# Side-chain replacements in a minibinder against a TNase-like protein

The target was a TNase-like domain-containing protein from Bacteria candidate phyla.

Target sequence: MVSLVRYATPLLLLAVVASTWAAERPAHPALDGTVVRVVDGDTIVVRIGARVERVRYIGVNTPEVHHPTRGEEPGGREASEVNRQLVEGRRVRLELDLQERDRYRRLLAYVWVGELMVNAELVGRGYAQVMTVPPNVRYQELFLKLQREARDAGRGLWKRA

Starting binder sequence: MTKEELKEQLRKAIANKDDEALDALADVINDDPEFDGGRVELIVIIADAQFPIVPPEEAFERIEKALS

Computed backbone of the complex, before any changes:
């Protein structure tokens, strides 16, 4: 499997030192790709070598943006725009968990841009809610902590709730 | 599958909002070298057709309710 060392090779350099300590646990599978489309706040399309994968963010859920008959859920456009600013056109590292695909054959991932985990960032900014689906629970505790902080601070969508 | 067959099946699945067919067609597109040249755009078309309309979690809830 691809280790965290590979994701530390960008010019964000100082994370390389920490990669040896991360090896205490087995590395989860990871894939490198380029984001070619942001669909909404928790779904992107990524080119990975010859394959093009629909990728669903593990552990989080954002409001729906566009529906021809139901319209937009409150905050869906904002969440989608934040996601776009974080990932559009960028190289990403897709960290997989125990269940690698959902029943719709989408790739399930924690998505990294350099040292930034996009799933966590969306929760911490208040644009995604935690949605844990076993067995993919590796960062559940982190996401719950970030959600509490975002809610207590009135960030993002929490300032209107 | 030929390109003409793929076009017809995509059109039908999109018109009918048939996500299961779209999911299967995404696999066909990724698995067949015939579609390498258009793979990115075809998968983006599928993703755009599926997710701006109904998130998978909501579709699952609707299916569960309909079968209860």
């Amino acid at each position: 499997m691809v280790s965290l060392v590979r994701y530390a090779t960008p010019l964000l350099l100082l994370a390389v030192v920490a990669s040896t300590w991360a090896a205490e646990r087995p590395a989860h599978p990871a894939l490198d790709g380029t984001v070619v489309r942001v669909v909404d706040g928790d779904t992107i399309v990524v080119r990975i070598g010859a394959r093009v994968e629909r990728v669903r963010y593990i552990g989080v859920n954002t409001p729906e943006v566009h529906h021809p008959t139901r319209g937009e859920e409150p905050g869906g456009r904002e969440a989608s725009e934040v996601n776009r600013q974080l990932v559009e056109g960028r190289r990403v590292r897709l960290e997989l968990d125990l269940q690698e695909r959902d029943r719709y054959r989408r790739l399930l991932a924690y998505v990294w841009v350099g040292e930034l985990m996009v799933n966590a960032e969306l929760v911490g900014r208040g644009y995604a809610q935690v949605m844990t689906v076993p067995p993919n629970v590796r960062y559940q505790e982190l996401f719950l902590k970030l959600q509490r902080e975002a809610r207590d601070a009135g960030r993002g969508l929490w300032k209107r709730a | 599958m030929t390109k003409e067959e793929l076009k017809e099946q995509l059109r039908k699945a999109i018109a009918n909002k048939d996500d299961e067919a779209l999911d299967a067609l995404a696999d066909v597109i990724n698995d067949d070298p015939e579609f390498d040249g258009g793979r990115v755009e075809l998968i983006v078309i599928i993703a755009d057709a599926q997710f701006p309309i109904v998130p998978p979690e909501e579709a699952f809830e609707r299916i569960e309710k309909a079968l209860s």

All structures and outcomes described here were computed predictions, and none was measured experimentally.

## Val44Ile

Binder Val44, in helix 3, packed against target Arg37. Introduced into the starting design, which served as the parent, Val44Ile was a neutral change for predicted binding and was not kept. Isoleucine retained Arg37 and also reached target Val36, so the site apparently had room for another carbon but gained little from it.

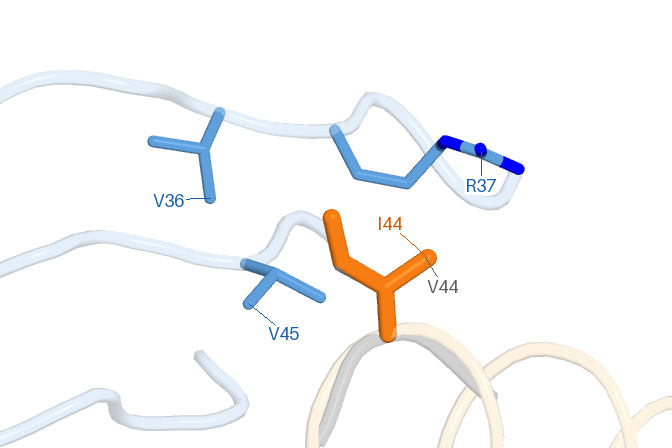
Val44Ile near target Val36, Arg37 and Val45, with the old side chain gray, the new one orange and target residues blue. In every panel, a dashed line is a polar contact in that particular model; only those that persist from model to model count as bonds in the text.

## Asp31Tyr + Gln50Ile

Binder Asp31, in helix 2, formed a salt bridge with target Arg51, while Gln50, in helix 3, hydrogen-bonded to target Arg54. Relative to the parent, this mutant made the predicted interaction far weaker. It could not be placed reliably on the target. Losing polar partners for two arginines was a plausible cause, although neither replacement could be blamed individually.

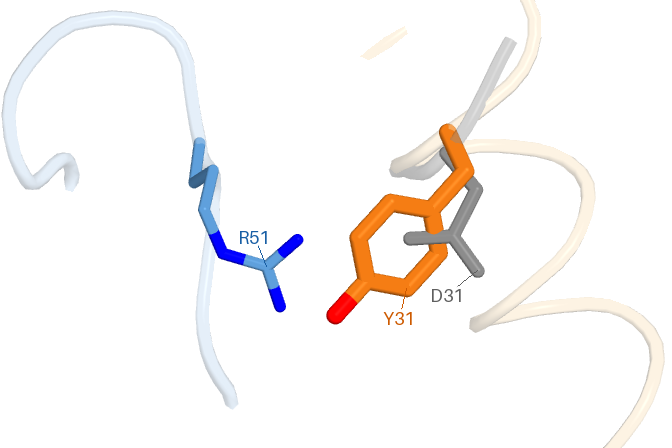
Asp31Tyr beside target Arg51.

## Asp27Gln

Binder Asp27, in helix 2, made a salt bridge with target Arg105. The computed outcome for Asp27Gln was a wash, and the parent stood. The uncharged glutamine only grazed Arg105, while binder Val44 picked up packing against target Val45. The salt bridge seemed dispensable, perhaps because an exposed ion pair gains little over contact with water.

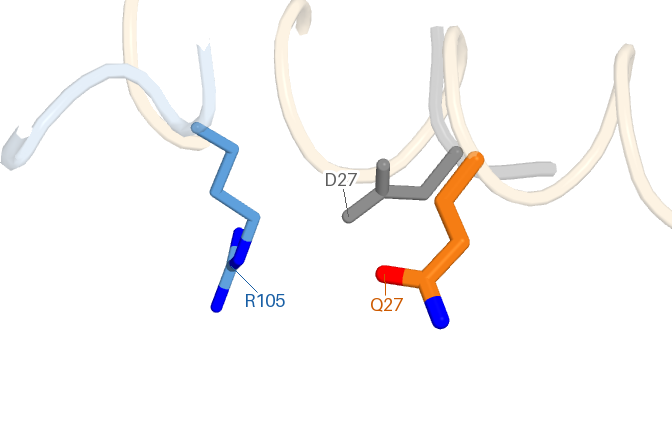
Asp27Gln beside target Arg105.

## Val44Asp + Gln50Glu

These helix 3 replacements altered binder Val44, which lay against target Arg37, and Gln50, the hydrogen-bond partner of target Arg54. The change hurt predicted binding severely, leaving no dependable bound structure. Acids might seem suited to arginines, but Asp44 would put charge near a valine-rich patch, and Glu50 might pay to shed water. Their separate effects were unresolved.

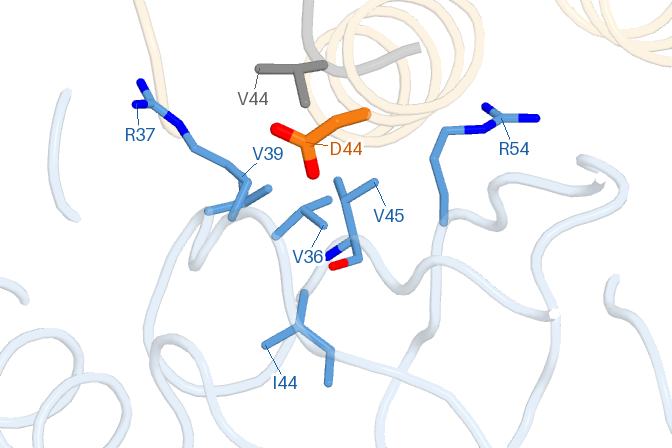
Val44Asp, overlaid on the parent's pose, near target Val36, Arg37, Val39, Ile44, Val45 and Arg54.

## Asp27His + Val54Thr

Binder Asp27 paired with target Arg105, whereas binder Val54, in the loop after helix 3, had no persistent target contact. Introduced together, the replacements were a setback for predicted binding, and the mutant's placement was uncertain. Because glutamine had been tolerated at position 27, charge loss alone was an unlikely explanation. The histidine ring or an altered loop might have been responsible.

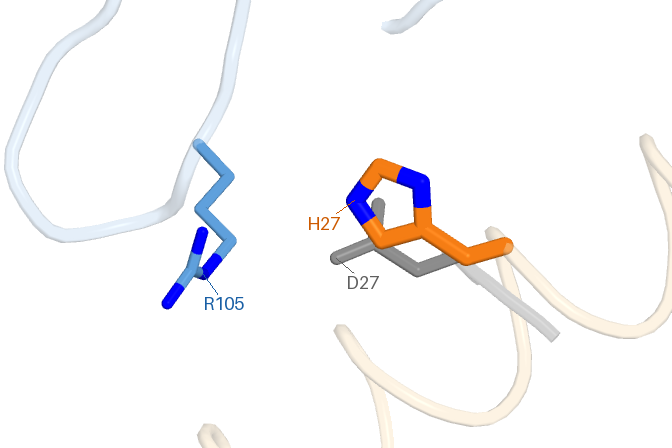
Asp27His beside target Arg105.

## Asp23Glu + Ile46Lys

Binder Asp23, in helix 2, formed a salt bridge with target Arg54 and packed on Tyr104. Binder Ile46, in helix 3, just brushed the same arginine. Against the parent, the modelled interaction became much weaker, with no trustworthy binding geometry. Lysine could have repelled Arg54, or the longer glutamate could have crowded this region.

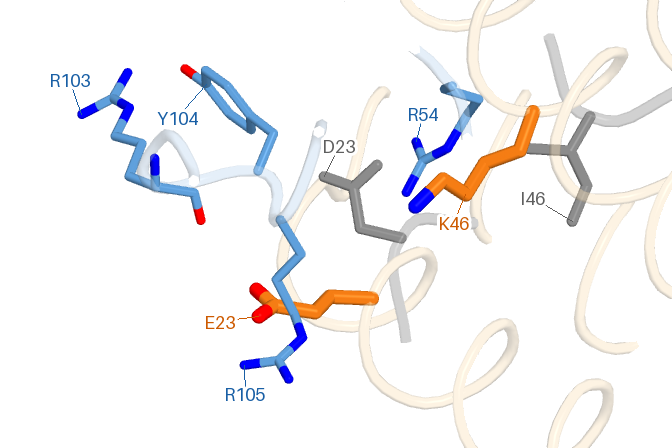
Asp23Glu + Ile46Lys, overlaid on the parent's pose, near target Arg54, Arg103, Tyr104 and Arg105.

## Ala26Leu + Val54Phe

Binder Ala26, in helix 2, lightly touched target Arg54, and the binder's loop residue Val54 made no lasting contact. The predicted outcome was a large loss, and the complex was poorly defined. Both replacements added bulk. Leucine may have intruded on the space occupied by Arg54, although an effect of phenylalanine on the loop could not be excluded.

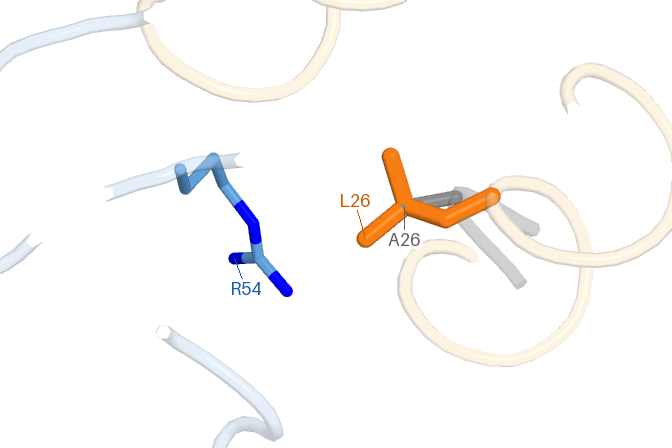
Ala26Leu beside target Arg54.

## Ile43Tyr + Ile53Ser

Binder Ile43, in helix 3, packed on target Val52, and Ile53, in the following loop, made slight contact with target His66. The double change greatly harmed predicted binding, and no clear arrangement emerged. Tyrosine may have been too large to sit against the target's strand, while serine removed nonpolar surface from the loop. Either could have contributed.

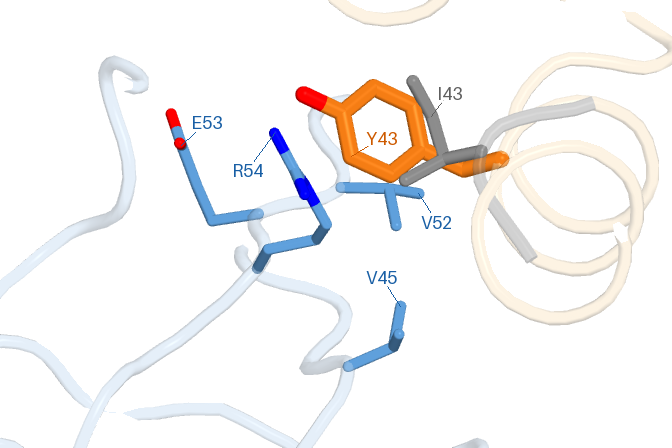
Ile43Tyr near target Val45, Val52, Glu53 and Arg54.

## Asn30Phe

Binder Asn30, in helix 2, packed against target Arg51 and hydrogen-bonded to the backbone of Val52. Introduced alone, Asn30Phe was a major setback for predicted binding. The mutant lacked a reliable docking position. Phenylalanine cannot supply that hydrogen bond, and its ring probably fitted badly where a small amide had approached the target's main chain.

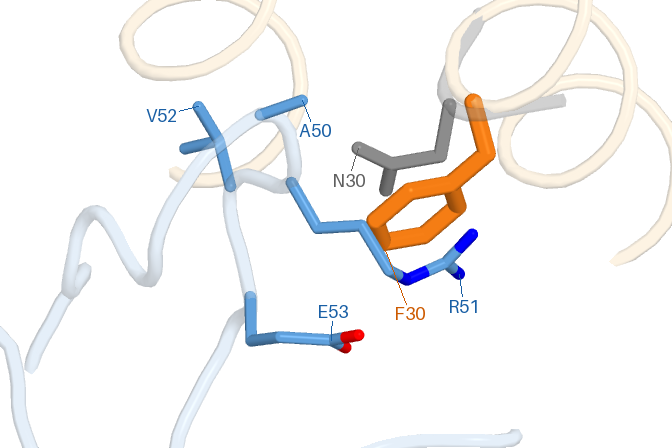
Asn30Phe, overlaid on the parent's pose, near target Ala50, Arg51, Val52 and Glu53.

## Asp31Tyr + Glu57Gln

Binder Asp31 was ion-paired with target Arg51, while Glu57, in helix 4, had no regular contact with the target. Relative to the parent, the predicted interaction was weaker, and the bound geometry was doubtful. Both mutants containing Asp31Tyr had now lost ground, suggesting a preference for an acid opposite Arg51, although tyrosine was never tested alone.

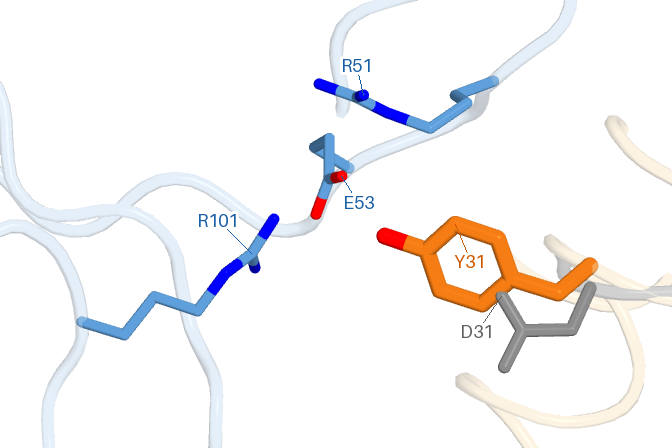
Asp31Tyr near target Arg51, Glu53 and Arg101.

## Arg39Gln

Binder Arg39, in helix 3, hydrogen-bonded to the backbone of target Ala50 and packed on Val52. The computed result for Arg39Gln was neither a gain nor a loss, so it was not adopted. Glutamine preserved both contacts, and binder Asp27 gained a salt bridge with target Arg51. The position apparently needed no positive charge, provided a hydrogen-bond donor could reach the backbone.

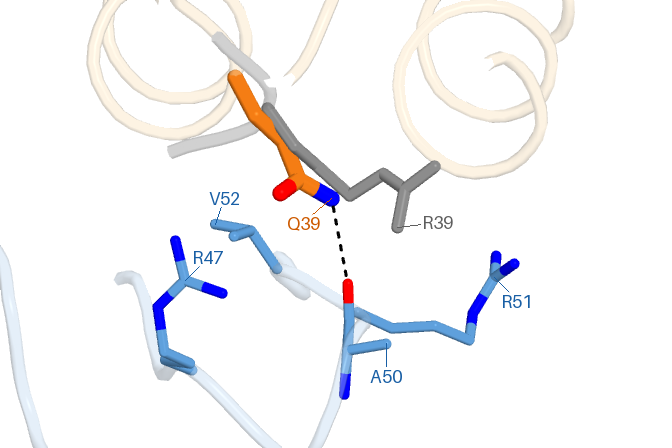
Arg39Gln near target Arg47, Ala50, Arg51 and Val52.

## Asn30Tyr

This replacement returned to binder Asn30, which lay against target Arg51 and bonded to the Val52 main chain. The change hurt predicted binding badly and left the binder's position unresolved. Tyrosine's hydroxyl can form hydrogen bonds, but it sits much farther out than asparagine's amide. The results with both aromatic residues suggested that this site required a compact polar group.

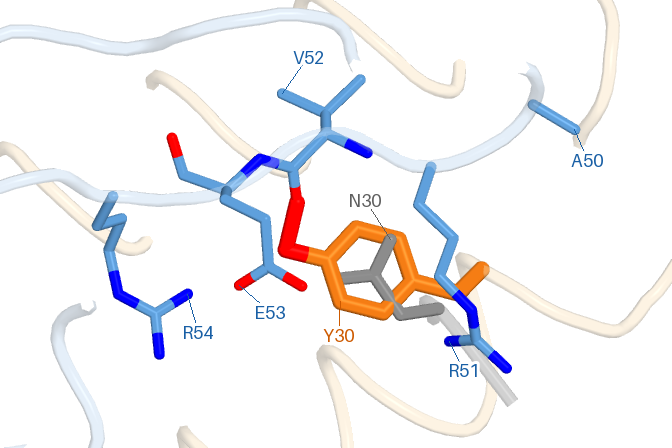
Asn30Tyr, overlaid on the parent's pose, near target Ala50, Arg51, Val52, Glu53 and Arg54.

## Asp23Gly

Binder Asp23 contributed a salt bridge to target Arg54 and packing against Tyr104. Introduced into the parent, Asp23Gly was a large improvement for predicted binding, and this mutant became the new parent.

Glycine only skimmed target Arg54, Tyr104 and Arg105, but its neighbours became engaged. Binder Asp19 and Glu20 both packed on Tyr104, and Glu20 formed a salt bridge with target Arg103. Meanwhile, binder Val40 lost contact with target Val52, and binder Phe51 with target Val39. Removing the side chain probably let the start of helix 2 settle against the target's loop, outweighing these losses and the missing salt bridge.

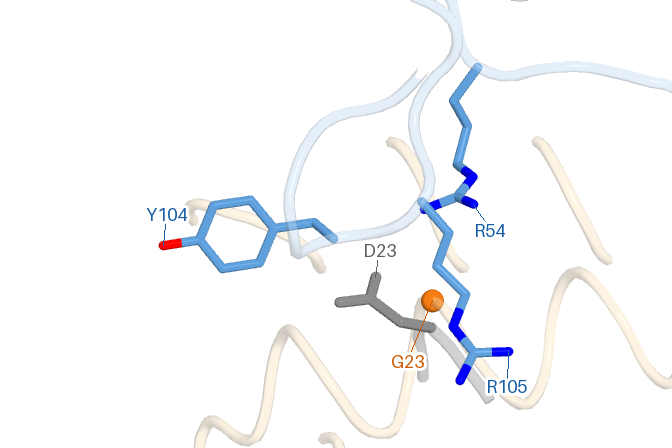
Asp23Gly near target Arg54, Tyr104 and Arg105.

## Phe51His + Ile53Leu

In the new parent, binder Phe51, at the end of helix 3, packed on target Tyr104 and Arg106, and binder Ile53 on target Val39. This mutant made the predicted interaction neither stronger nor weaker and was set aside. His51 packed on Val39 and hydrogen-bonded to target Asp40, while Leu53 lay against target His66. The new contacts seemed merely to balance those surrendered.

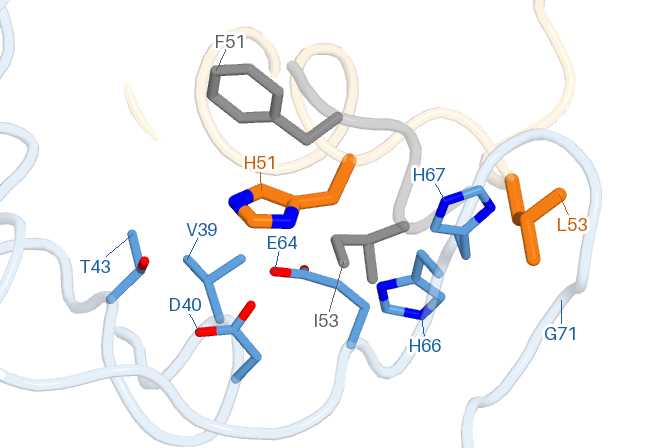
Phe51His + Ile53Leu near target Val39, Asp40, Thr43, Glu64, His66, His67 and Gly71.

## Phe51His + Pro52Arg

Binder Phe51 rested on target Tyr104 and Arg106, and the adjacent loop residue Pro52 on target Pro68. The predicted outcome, compared with the parent, was a gain, and both replacements were carried forward.

His51 packed on target Val39 and Thr43 and hydrogen-bonded to Asp40 and Arg106, whereas Arg52 scarcely reached target His66. An imidazole can donate and accept hydrogen bonds while retaining a flat packing face, which plausibly suited this mixed surface. However, histidine had brought no gain alongside Ile53Leu. Removing proline may have helped position it, or keeping Ile53 may have mattered, so neither replacement earned sole credit.

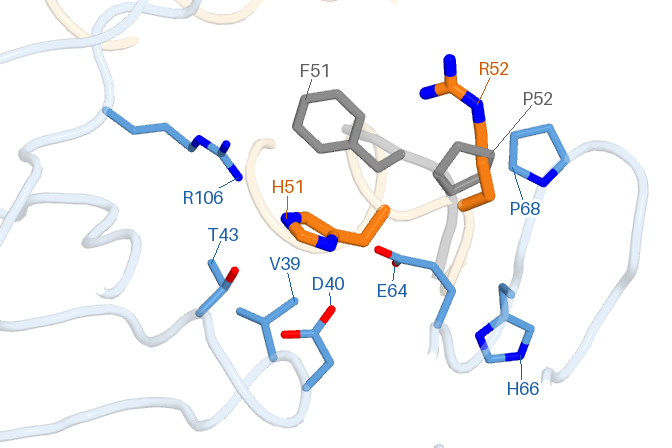
Phe51His + Pro52Arg near target Val39, Asp40, Thr43, Glu64, His66, Pro68 and Arg106.

## Val40Phe

Binder Val40, in helix 3, packed against target Val36. The Val40Phe change sharply reduced predicted binding, and no convincing complex was obtained. A close contact between valines probably left too little room for a ring, even a hydrophobic one.

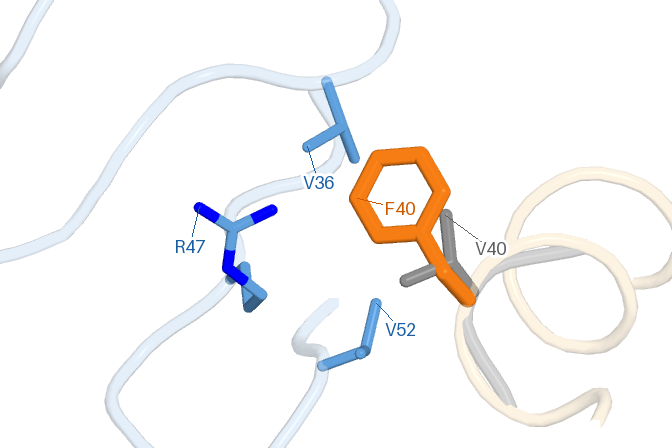
Val40Phe, overlaid on the parent's pose, near target Val36, Arg47 and Val52.

## Ala24Asp

Binder Ala24, in helix 2, made only glancing contact with target Arg105. Introduced into the parent, Ala24Asp was neutral for predicted binding and was not retained. Aspartate touched Arg105 just as lightly and formed no salt bridge, suggesting that an opposite charge nearby was insufficient without suitable geometry.

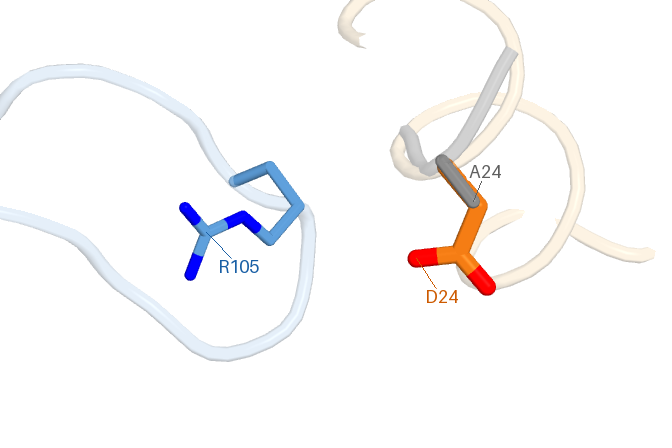
Ala24Asp beside target Arg105.

## Asp48Gln

Binder Asp48, in helix 3, formed a salt bridge with target Arg37. Relative to the parent, Asp48Gln made the predicted interaction far weaker, and the binding mode became uncertain. Glutamine removed the charge and lengthened the side chain. The same exchange had been tolerated at binder position 27, so the Arg37 pairing appeared to be the more important anchor.

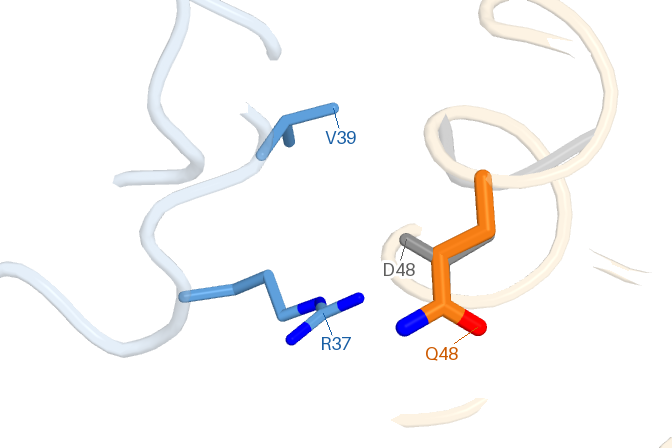
Asp48Gln, overlaid on the parent's pose, near target Arg37 and Val39.

## The final design

The best design carried Asp23Gly + Phe51His + Pro52Arg. Its interface was modelled with confidence, and it was predicted to bind far better than the starting design.

Final binder sequence: MTKEELKEQLRKAIANKDDEALGALADVINDDPEFDGGRVELIVIIADAQHRIVPPEEAFERIEKALS

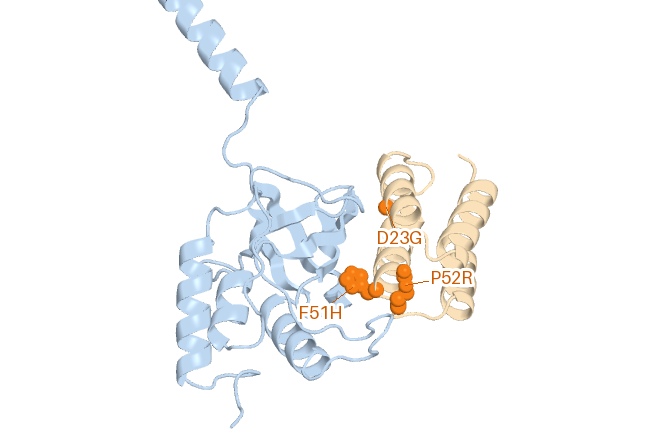
The final complex, with the target pale blue, the binder pale orange and side chains differing from the start as orange spheres.

## What the target wants from a binder

The predictions favored a close fit against the target's strands, secured by well-placed polar groups. The clearest requirements were a compact hydrogen-bonding residue at binder position 30 for the target Val52 backbone, a small nonpolar residue at 40 against Val36, and aspartate at 48 opposite Arg37. Evidence from double mutants also supported keeping binder Asp31 opposite target Arg51, Ile43 against Val52, an aliphatic residue at 44, and Ala26, Ile46 and Gln50 around Arg54.

Beside the target's Arg103 and Tyr104, the predictions favored glycine at binder position 23, with Asp19 and Glu20 making the contacts. Near target Asp40 and Arg106, they favored binder His51 in combination with Arg52 and Ile53. Binder positions 24, 27 and 39 were more forgiving, accepting aspartate, glutamine and glutamine respectively.

The main things to avoid were aromatic rings at binder positions 30 and 40, loss of the acid at 48 and, less certainly, added bulk or positive charge near target Arg54. Salt bridges on this arginine-rich surface had to be judged individually, since giving one up could worsen the prediction, leave it unchanged or greatly improve it.